Mutating a nanobody against a bacterial flavin reductase domain

The target is the FMN-binding domain of a bacterial flavin reductase protein, and the binder is a 126-residue nanobody. The site combines a helical patch with neighboring strands and loops.

Target sequence: MSKNHFDQVDQAEFRQALGHFASGVTVITTQHENQPHGTTVSAFSSLSLNPPLVLVSIDTNATIHDLLIASEVFAVNILAEHAETLSRHFARRIPDKFSGISYTLGKLNVPLLEDAVASLECRLVARYPGGDHSIFVGEVLATRTYPQHQPLLYFRSQYERLHSKTVNLTTDTLSTTRT

Starting nanobody: QVQLQESGGGLVQAGGSLRLSCAASGSISNVVSRGWYRQAPGKEREFVAGILSSGYTNYADSVKGRFTISRDNAKNTVYLQMNSLKPEDTAVYYCAVKQVKVVNGVQYTRESRRYWGQGTQVTVSS

Computed backbone of the complex, before any changes:
């Protein structure tokens, strides 16, 4: 009698392996009945150029999950490097995440966080089941970019920055002034 | 094809209480939110209180602490308990629901619909 099944991968080992995929950090925001909500998400991807689609993966137990189902709009706020505290704030499970938080309203009446490198305003097109998460597919209807900002990164469960930024002048950096 | 029947409106003195009910019937699967809105003469319709299918509740600032939304899923009915009523609460109160389409676990937003009741008058006298 043959066996043809595998044990499920250990969850801690799975999360550790996933952490080796370096990524940006997003805060997904929405507004339902004039009440804003948001959550920190790393499970973001582009999906399509025509139509312009993205996806985000949201835990079915997260408060924002059912808010997204009802609101059918959201923003993807791709965080800037100085926004580590904002990322930690929106990762918490607390009831009023926008108290004391600065934001503007976008064209879809969703909160936009200015401590970002980019924001994408989306209408929900479809929601697919994915185990203990849902995949929310959004059509991008408006974008904003902040070219002066550098991104907040996440790698091996640590916040990181782009390495190559230079802030001091030395003899070697003076050679770059060959104008 | 969702049909909504409000009840419980009327005339009440300031400081009094009323309880509104909204029974839903027809094709009521995949109703993801239910709520109450109101429209006073010369004003835009405004949100009052809502409840998601998950049980999450939300209130307009003007009614927090005075109004309570609740539901009875067996009767497909939502309630609005209105306490400490003020003359500025005078309005036509509308029940509304949002229904989404789900096929094989997939939600499609193009076919989401919002349904409204005909409204019930609430009048608060000084």
């Amino acid at each position: 009698m043959s066996k043809n099944h595998f044990d499920q991968v250990d969850q801690a080992e799975f999360r550790q392996a996933l952490g080796h995929f370096a990524s940006g950090v997003t805060v997904i925001t929405t507004q339902h009945e004039n009440q804003p909500h948001g959550t920190t998400v790393s499970a973001f991807s582009s999906l399509s150029l025509n139509p312009p689609l993205v996806l985000v993966s949201i835990d079915t137990n997260a408060t924002i999950h059912d808010l997204l189902i009802a609101s059918e709009v959201f923003a993807v706020n791709i965080l800037a490097e100085h926004a580590e505290t904002l990322s930690r704030h929106f990762a918490r499970r607390i009831p009023d995440k926008f108290s004391g938080i600065s934001y503007t309203l976008g064209k879809l009446n969703v909160p936009l966080l200015e401590d970002a490198v980019a924001s994408l305003e989306c209408r929900l097109v479809a929601r697919y089941p994915g185990g203990d998460h849902s995949i929310f597919v959004g059509e991008v209807l408006a974008t904003r970019t902040y070219p002066q900002h550098q991104p907040l990164l996440y790698f091996r469960s640590q916040y990181e920055r782009l390495h190559s930024k230079t802030v001091n002048l030395t003899t070697d950096t003076l050679s770059t002034t060959r104008t | 094809q969702v049909q909504l029947q409000e009840s419980g409106g009327g005339l009440v003195q300031a400081g009094g209480s009323l309880r509104l009910s909204c029974a839903a019937s027809g094709s009521i699967s995949n109703v993801v939110s239910r709520g109450w809105y109101r429209q006073a003469p010369g004003k835009e319709r405004e949100f009052v209180a809502g409840i998601l299918s998950s049980g999450y509740t939300n209130y307009a600032d003007s009614v927090k602490g005075r109004f309570t939304i609740s539901r009875d899923n067996a009767k497909n009915t939502v309630y609005l308990q209105m306490n400490s009523l003020k003359p500025e609460d005078t309005a036509v109160y509308y029940c509304a629901v949002k229904q989404v389409k789900v096929v094989n676990g997939v939600q499609y937003t193009r076919e989401s619909r919002r349904y409204w009741g005909q409204g019930t008058q609430v009048t608060v006298s000084s």

Residues are numbered sequentially along each chain, not by an antibody scheme. All structures and binding effects here come from computation rather than measurement.

At the start, the nanobody's CDR1 and CDR2 rest on the target's helical residues D66, L67, I69 and A70. CDR3 follows the target strand from L124 to Y128, while framework residues Y37 and F47 meet the target's E33. Each candidate mutates the nanobody that is the running best, initially this one, and is compared with it.

The first candidate is S54D/S112R. S54 in CDR2 hydrogen bonds to the target's D66, and S112 in CDR3 to the target's E72. Predicted binding is sharply reduced, and the model finds no reliable placement for the nanobody. An aspartate facing D66 may be repelled, or the arginine may be too bulky, but the two effects cannot be separated.

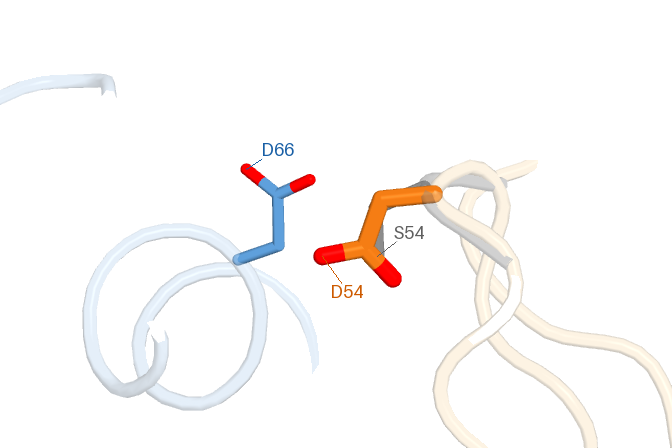
S54D near the target's D66, with the old side chain in gray, the new one in orange and target residues in blue. The close-ups each come from a single predicted structure, whose polar contacts are dashed; the discussion ignores those that don't recur across predictions.

Next is S33N in CDR1, where the serine only grazes the target's H32 and A70. Predicted binding is essentially unchanged. The asparagine also stays at the margin, now brushing the target's E33 as well, so it probably has little to contribute. The starting design stays.

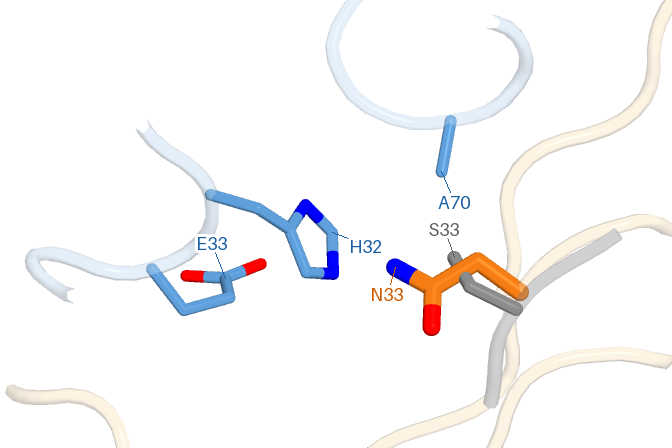
S33N with the target's H32, E33 and A70.

L52D/V102L changes a CDR2 leucine that lies against the target's D66 and L67, and a CDR3 valine that just reaches the target's R127. The result is a large reduction in predicted binding, with no dependable bound structure. Replacing a hydrophobic contact with a negative charge beside D66 is a plausible cause, though V102L may share the blame.

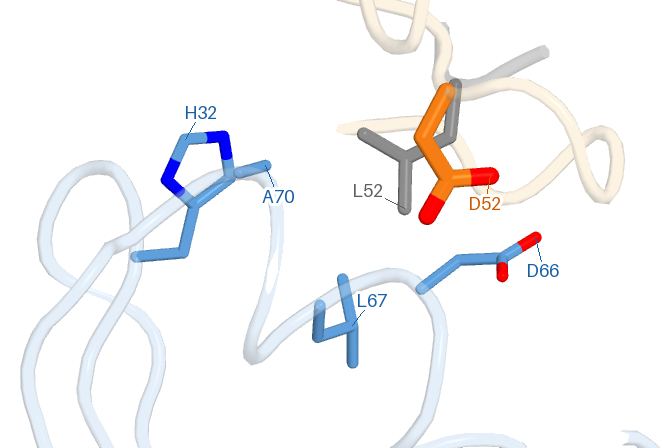
L52D with the target's H32, D66, L67 and A70.

L52T changes the same leucine alone, again at the target's D66 and L67. Predicted binding is greatly reduced, and the complex is too uncertain to read. Threonine is uncharged, so repulsion cannot be the whole story at this position. The likelier need is a nonpolar side chain long enough to cover L67.

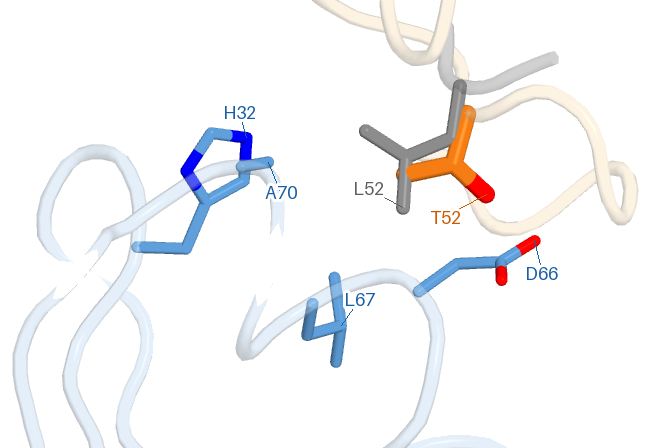
L52T with the target's H32, D66, L67 and A70.

S54E replaces the serine that hydrogen bonds to the target's D66. This reduces predicted binding by a wide margin. The glutamate still touches D66, but the hydrogen bond gives way to a meeting of negative charges, and the nanobody's V32, Q107 and T109 each lose some contact. In this design, with the serine's bond gone and no positive neighbor at position 53, repulsion probably unsettles the interface.

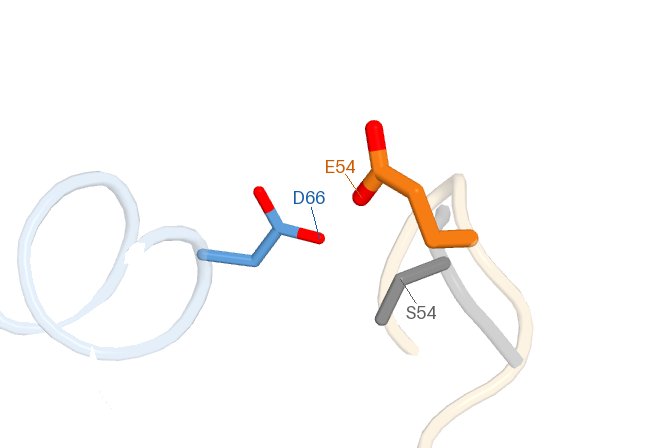
S54E beside the target's D66.

N58E alters a CDR2 asparagine that skims the target's H32, E33 and Q35. Predicted binding is improved, and this becomes the running best. The glutamate leans against H32 and hydrogen bonds to it, likely because its longer side chain brings a good acceptor within reach of the histidine. The nanobody's Y108 also gains contact with the target's A126. The improvement comes despite losses elsewhere, including the salt bridge from the nanobody's R114 to E33.

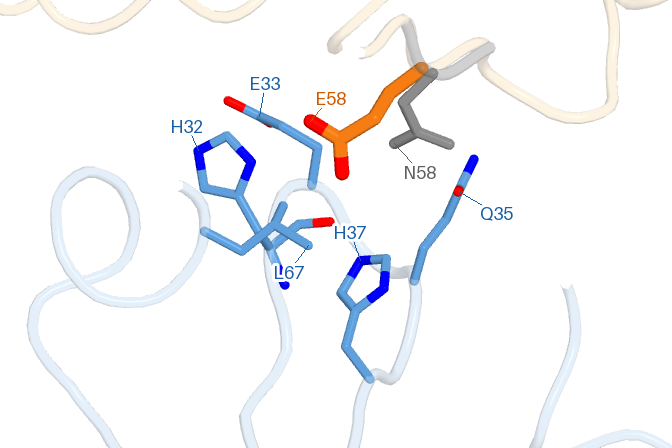
N58E with the target's H32, E33, Q35, H37 and L67.

G105I puts a branched side chain in CDR3, where the glycine lightly touches the target's R127 and P129. Predicted binding is heavily reduced, and no trustworthy complex emerges. Such faint contacts do not explain the loss. The loop may need glycine's backbone flexibility, or may have no room for isoleucine.

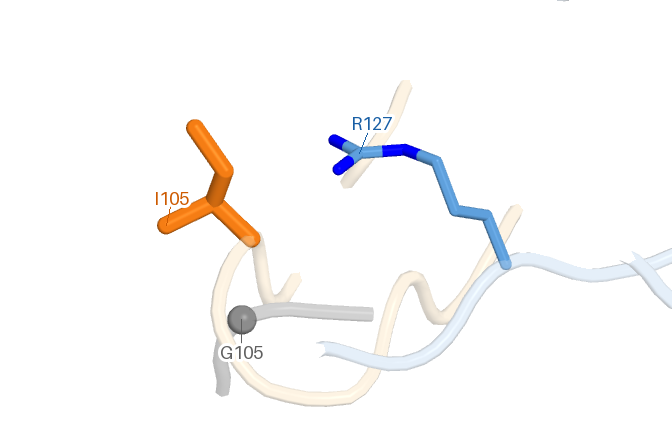
G105I near the target's R127.

E58N/T109I removes the glutamate bonded to the target's H32 and changes a CDR3 threonine that sits against the target's E72, L124 and V125, hydrogen bonding to the strand's backbone. Overall, predicted binding is about the same, so the running best stands. N58 returns to glancing contact. I109 gives up the threonine's side-chain bonding but keeps its packing and the backbone pairing with V125. Since this is the starting design plus T109I, and it matches a design that beat the start, the isoleucine probably makes up for the lost glutamate.

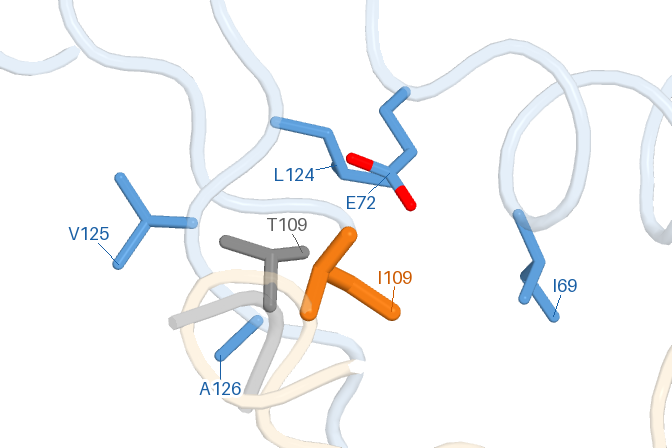
T109I with the target's I69, E72, L124, V125 and A126.

In S53R/Q107D, the CDR2 serine has only fleeting contact with the target's D66, while the CDR3 glutamine lies along the target's R127 and hydrogen bonds to it. The pair improves predicted binding and is carried forward. R53 forms a salt bridge with D66, though it also approaches the positive R127. D107 forms a salt bridge with R127 and keeps the backbone pairing there. Each mutation sets an opposite charge against the target, which likely explains the gain, but neither can take the credit alone.

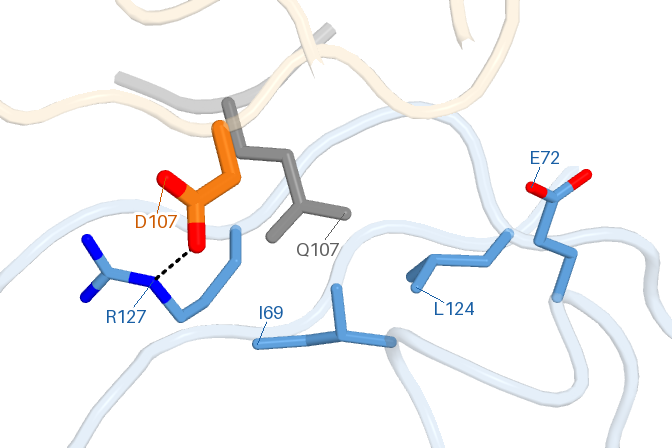
Q107D with the target's I69, E72, L124 and R127.

V32I/T109I changes the CDR1 valine resting on the target's I69, along with the threonine that now contacts the target's E72 and L124 and pairs with the backbone of V125. Predicted binding is improved, giving a new running best. I32 spreads across the target's D66, I69 and A70, and I109 extends its packing to V125 and A126. R53 also no longer crowds R127. Fuller nonpolar coverage of helix and strand is the likely benefit, although each isoleucine's share is unknown.

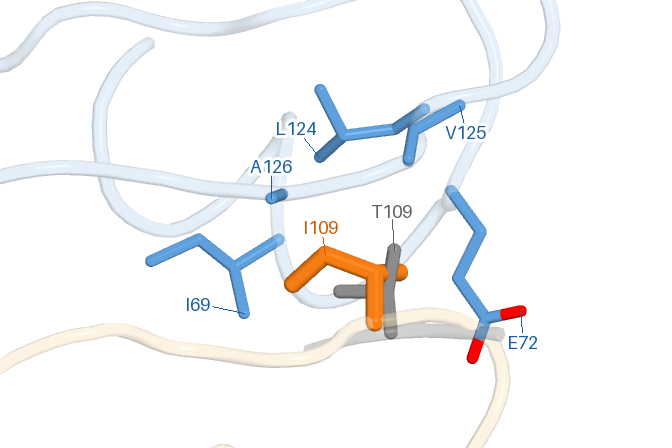
T109I against the target's I69, E72, L124, V125 and A126.

S54D/Y59R changes two CDR2 residues. S54 by now makes only slight contact with the target's D66, as does Y59 with the target's Q35. Predicted binding holds steady, and the pair is not kept. D54 sits close to the like-charged D66, and R59 finds no lasting partner. An acid at 54 may be tolerable here because the serine's bond is already gone and R53 supplies a positive charge next door. An offsetting effect of Y59R is also possible.

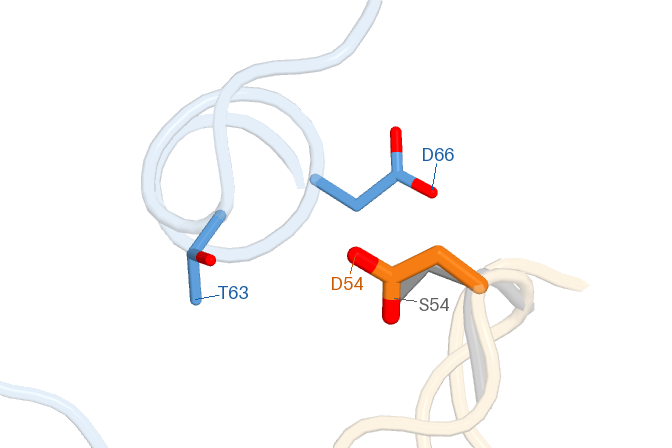
S54D with the target's T63 and D66.

Y56D/D107S replaces a CDR2 tyrosine that covers the target's H37, T63 and L67, and the aspartate salt-bridged to the target's R127. Here predicted binding is reduced. D56 hardly reaches T63, and the nanobody's L52 loses touch with the target's D66. S107 still hydrogen bonds to R127 but cannot pair with its charge. Losing the ring, the salt bridge or both could account for the drop.

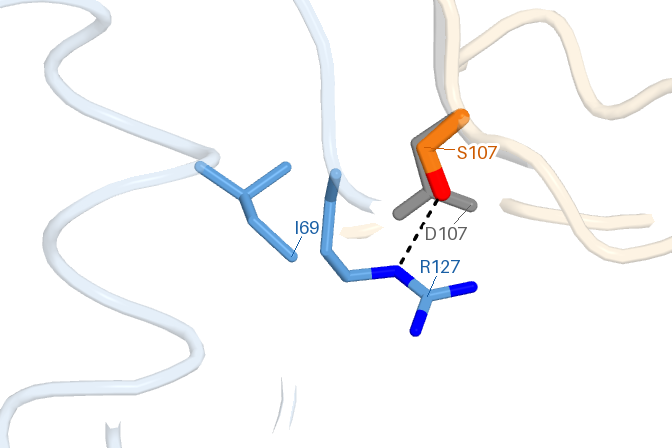
D107S with the target's I69 and R127.

I32V/E58F shortens the isoleucine spanning the target's D66, I69 and A70, and replaces the glutamate, which now hydrogen bonds to the target's H32 and H37. A reduction in predicted binding follows. V32 reaches only I69, and F58 lies against the target's H32 and E33 without those hydrogen bonds. Both changes plausibly cost something, and new bonds from the nanobody's Y59 and S112 apparently do not compensate.

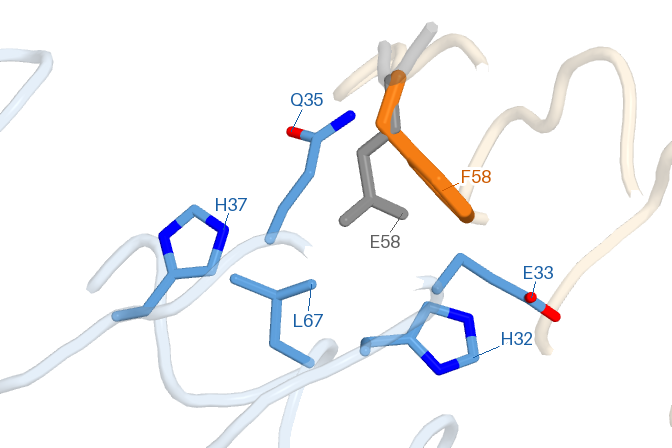
E58F with the target's H32, E33, Q35, H37 and L67.

E58N/D107V takes away the acids that engage the target's H32 and H37 on one side and its R127 on the other. Predicted binding is reduced. N58 hydrogen bonds to the target's Q35 instead, while V107 keeps the backbone pairing and packing with R127 but has no salt bridge. Both nanobody isoleucines, I32 and I109, also lose some contact. The neutral residues seem to be poorer partners, though their effects are entangled.

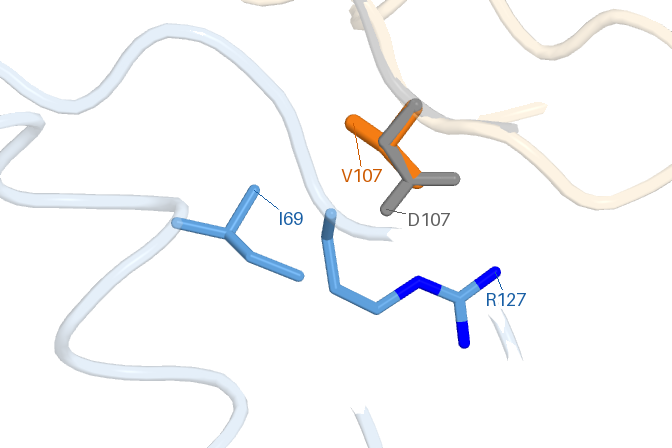
D107V with the target's I69 and R127.

L52A/I109L trims the leucine on the target's D66 and L67, and reshapes the isoleucine that lies against the target's E72 and L124 through A126. Predicted binding is drastically reduced, with no credible binding arrangement. Alanine is probably too small to cover L67, in line with the other mutations at 52. The effect of I109L itself remains unknown.

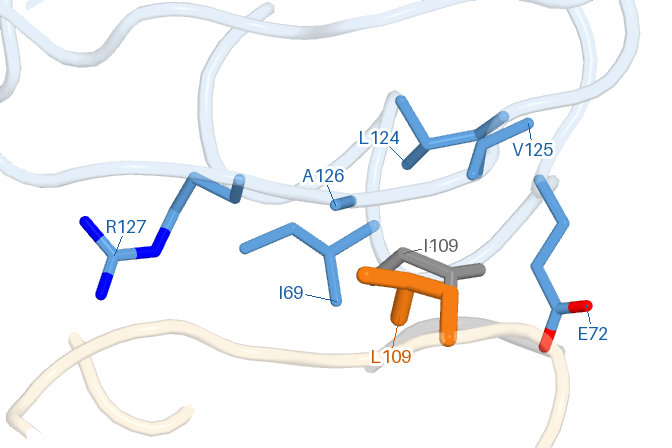
I109L with the target's I69, E72, L124, V125, A126 and R127.

The best design overall carries V32I/S53R/N58E/Q107D/T109I. Its predicted binding is greatly improved over the start, and its interface is modeled with confidence.

Final nanobody: QVQLQESGGGLVQAGGSLRLSCAASGSISNVISRGWYRQAPGKEREFVAGILRSGYTEYADSVKGRFTISRDNAKNTVYLQMNSLKPEDTAVYYCAVKQVKVVNGVDYIRESRRYWGQGTQVTVSS

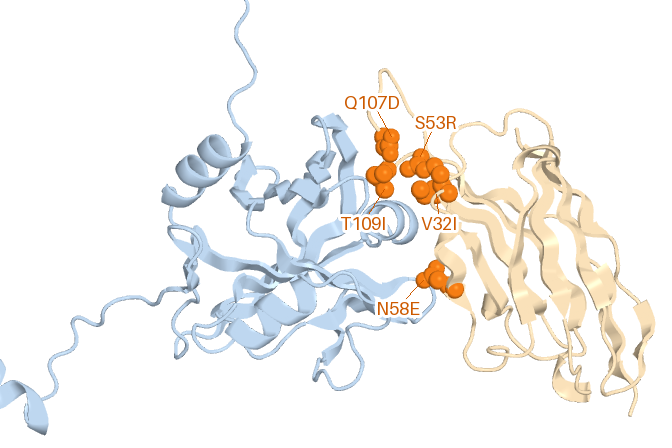
The final complex, with the target in pale blue, the nanobody in pale orange and the mutated side chains as orange spheres.

Against the target's helix, the predictions favor sizable nonpolar side chains: leucine at nanobody position 52, isoleucine at 32 and probably tyrosine at 56. Along the target's strand, they favor isoleucine at 109, glycine at 105, and backbone pairing from 107 and 109 to the target's R127 and V125.

Around that packing, they favor complementary polar partners: arginine at 53 for the target's D66, aspartate at 107 for its R127, and glutamate at 58 for its H32 and H37. Of the five retained mutations, only N58E has direct support from a lone change to the running best. The nanobody's Y37 and F47 on the target's E33, and its K98 on the target's E72, persist but are untested.

The predictions argue against a smaller or polar residue at 52, a bulky one at 105, and stripping the acids from 58 and 107. An acid at 54 is also best avoided, since it faces the target's D66 and is at most tolerated in a design that has R53 beside it.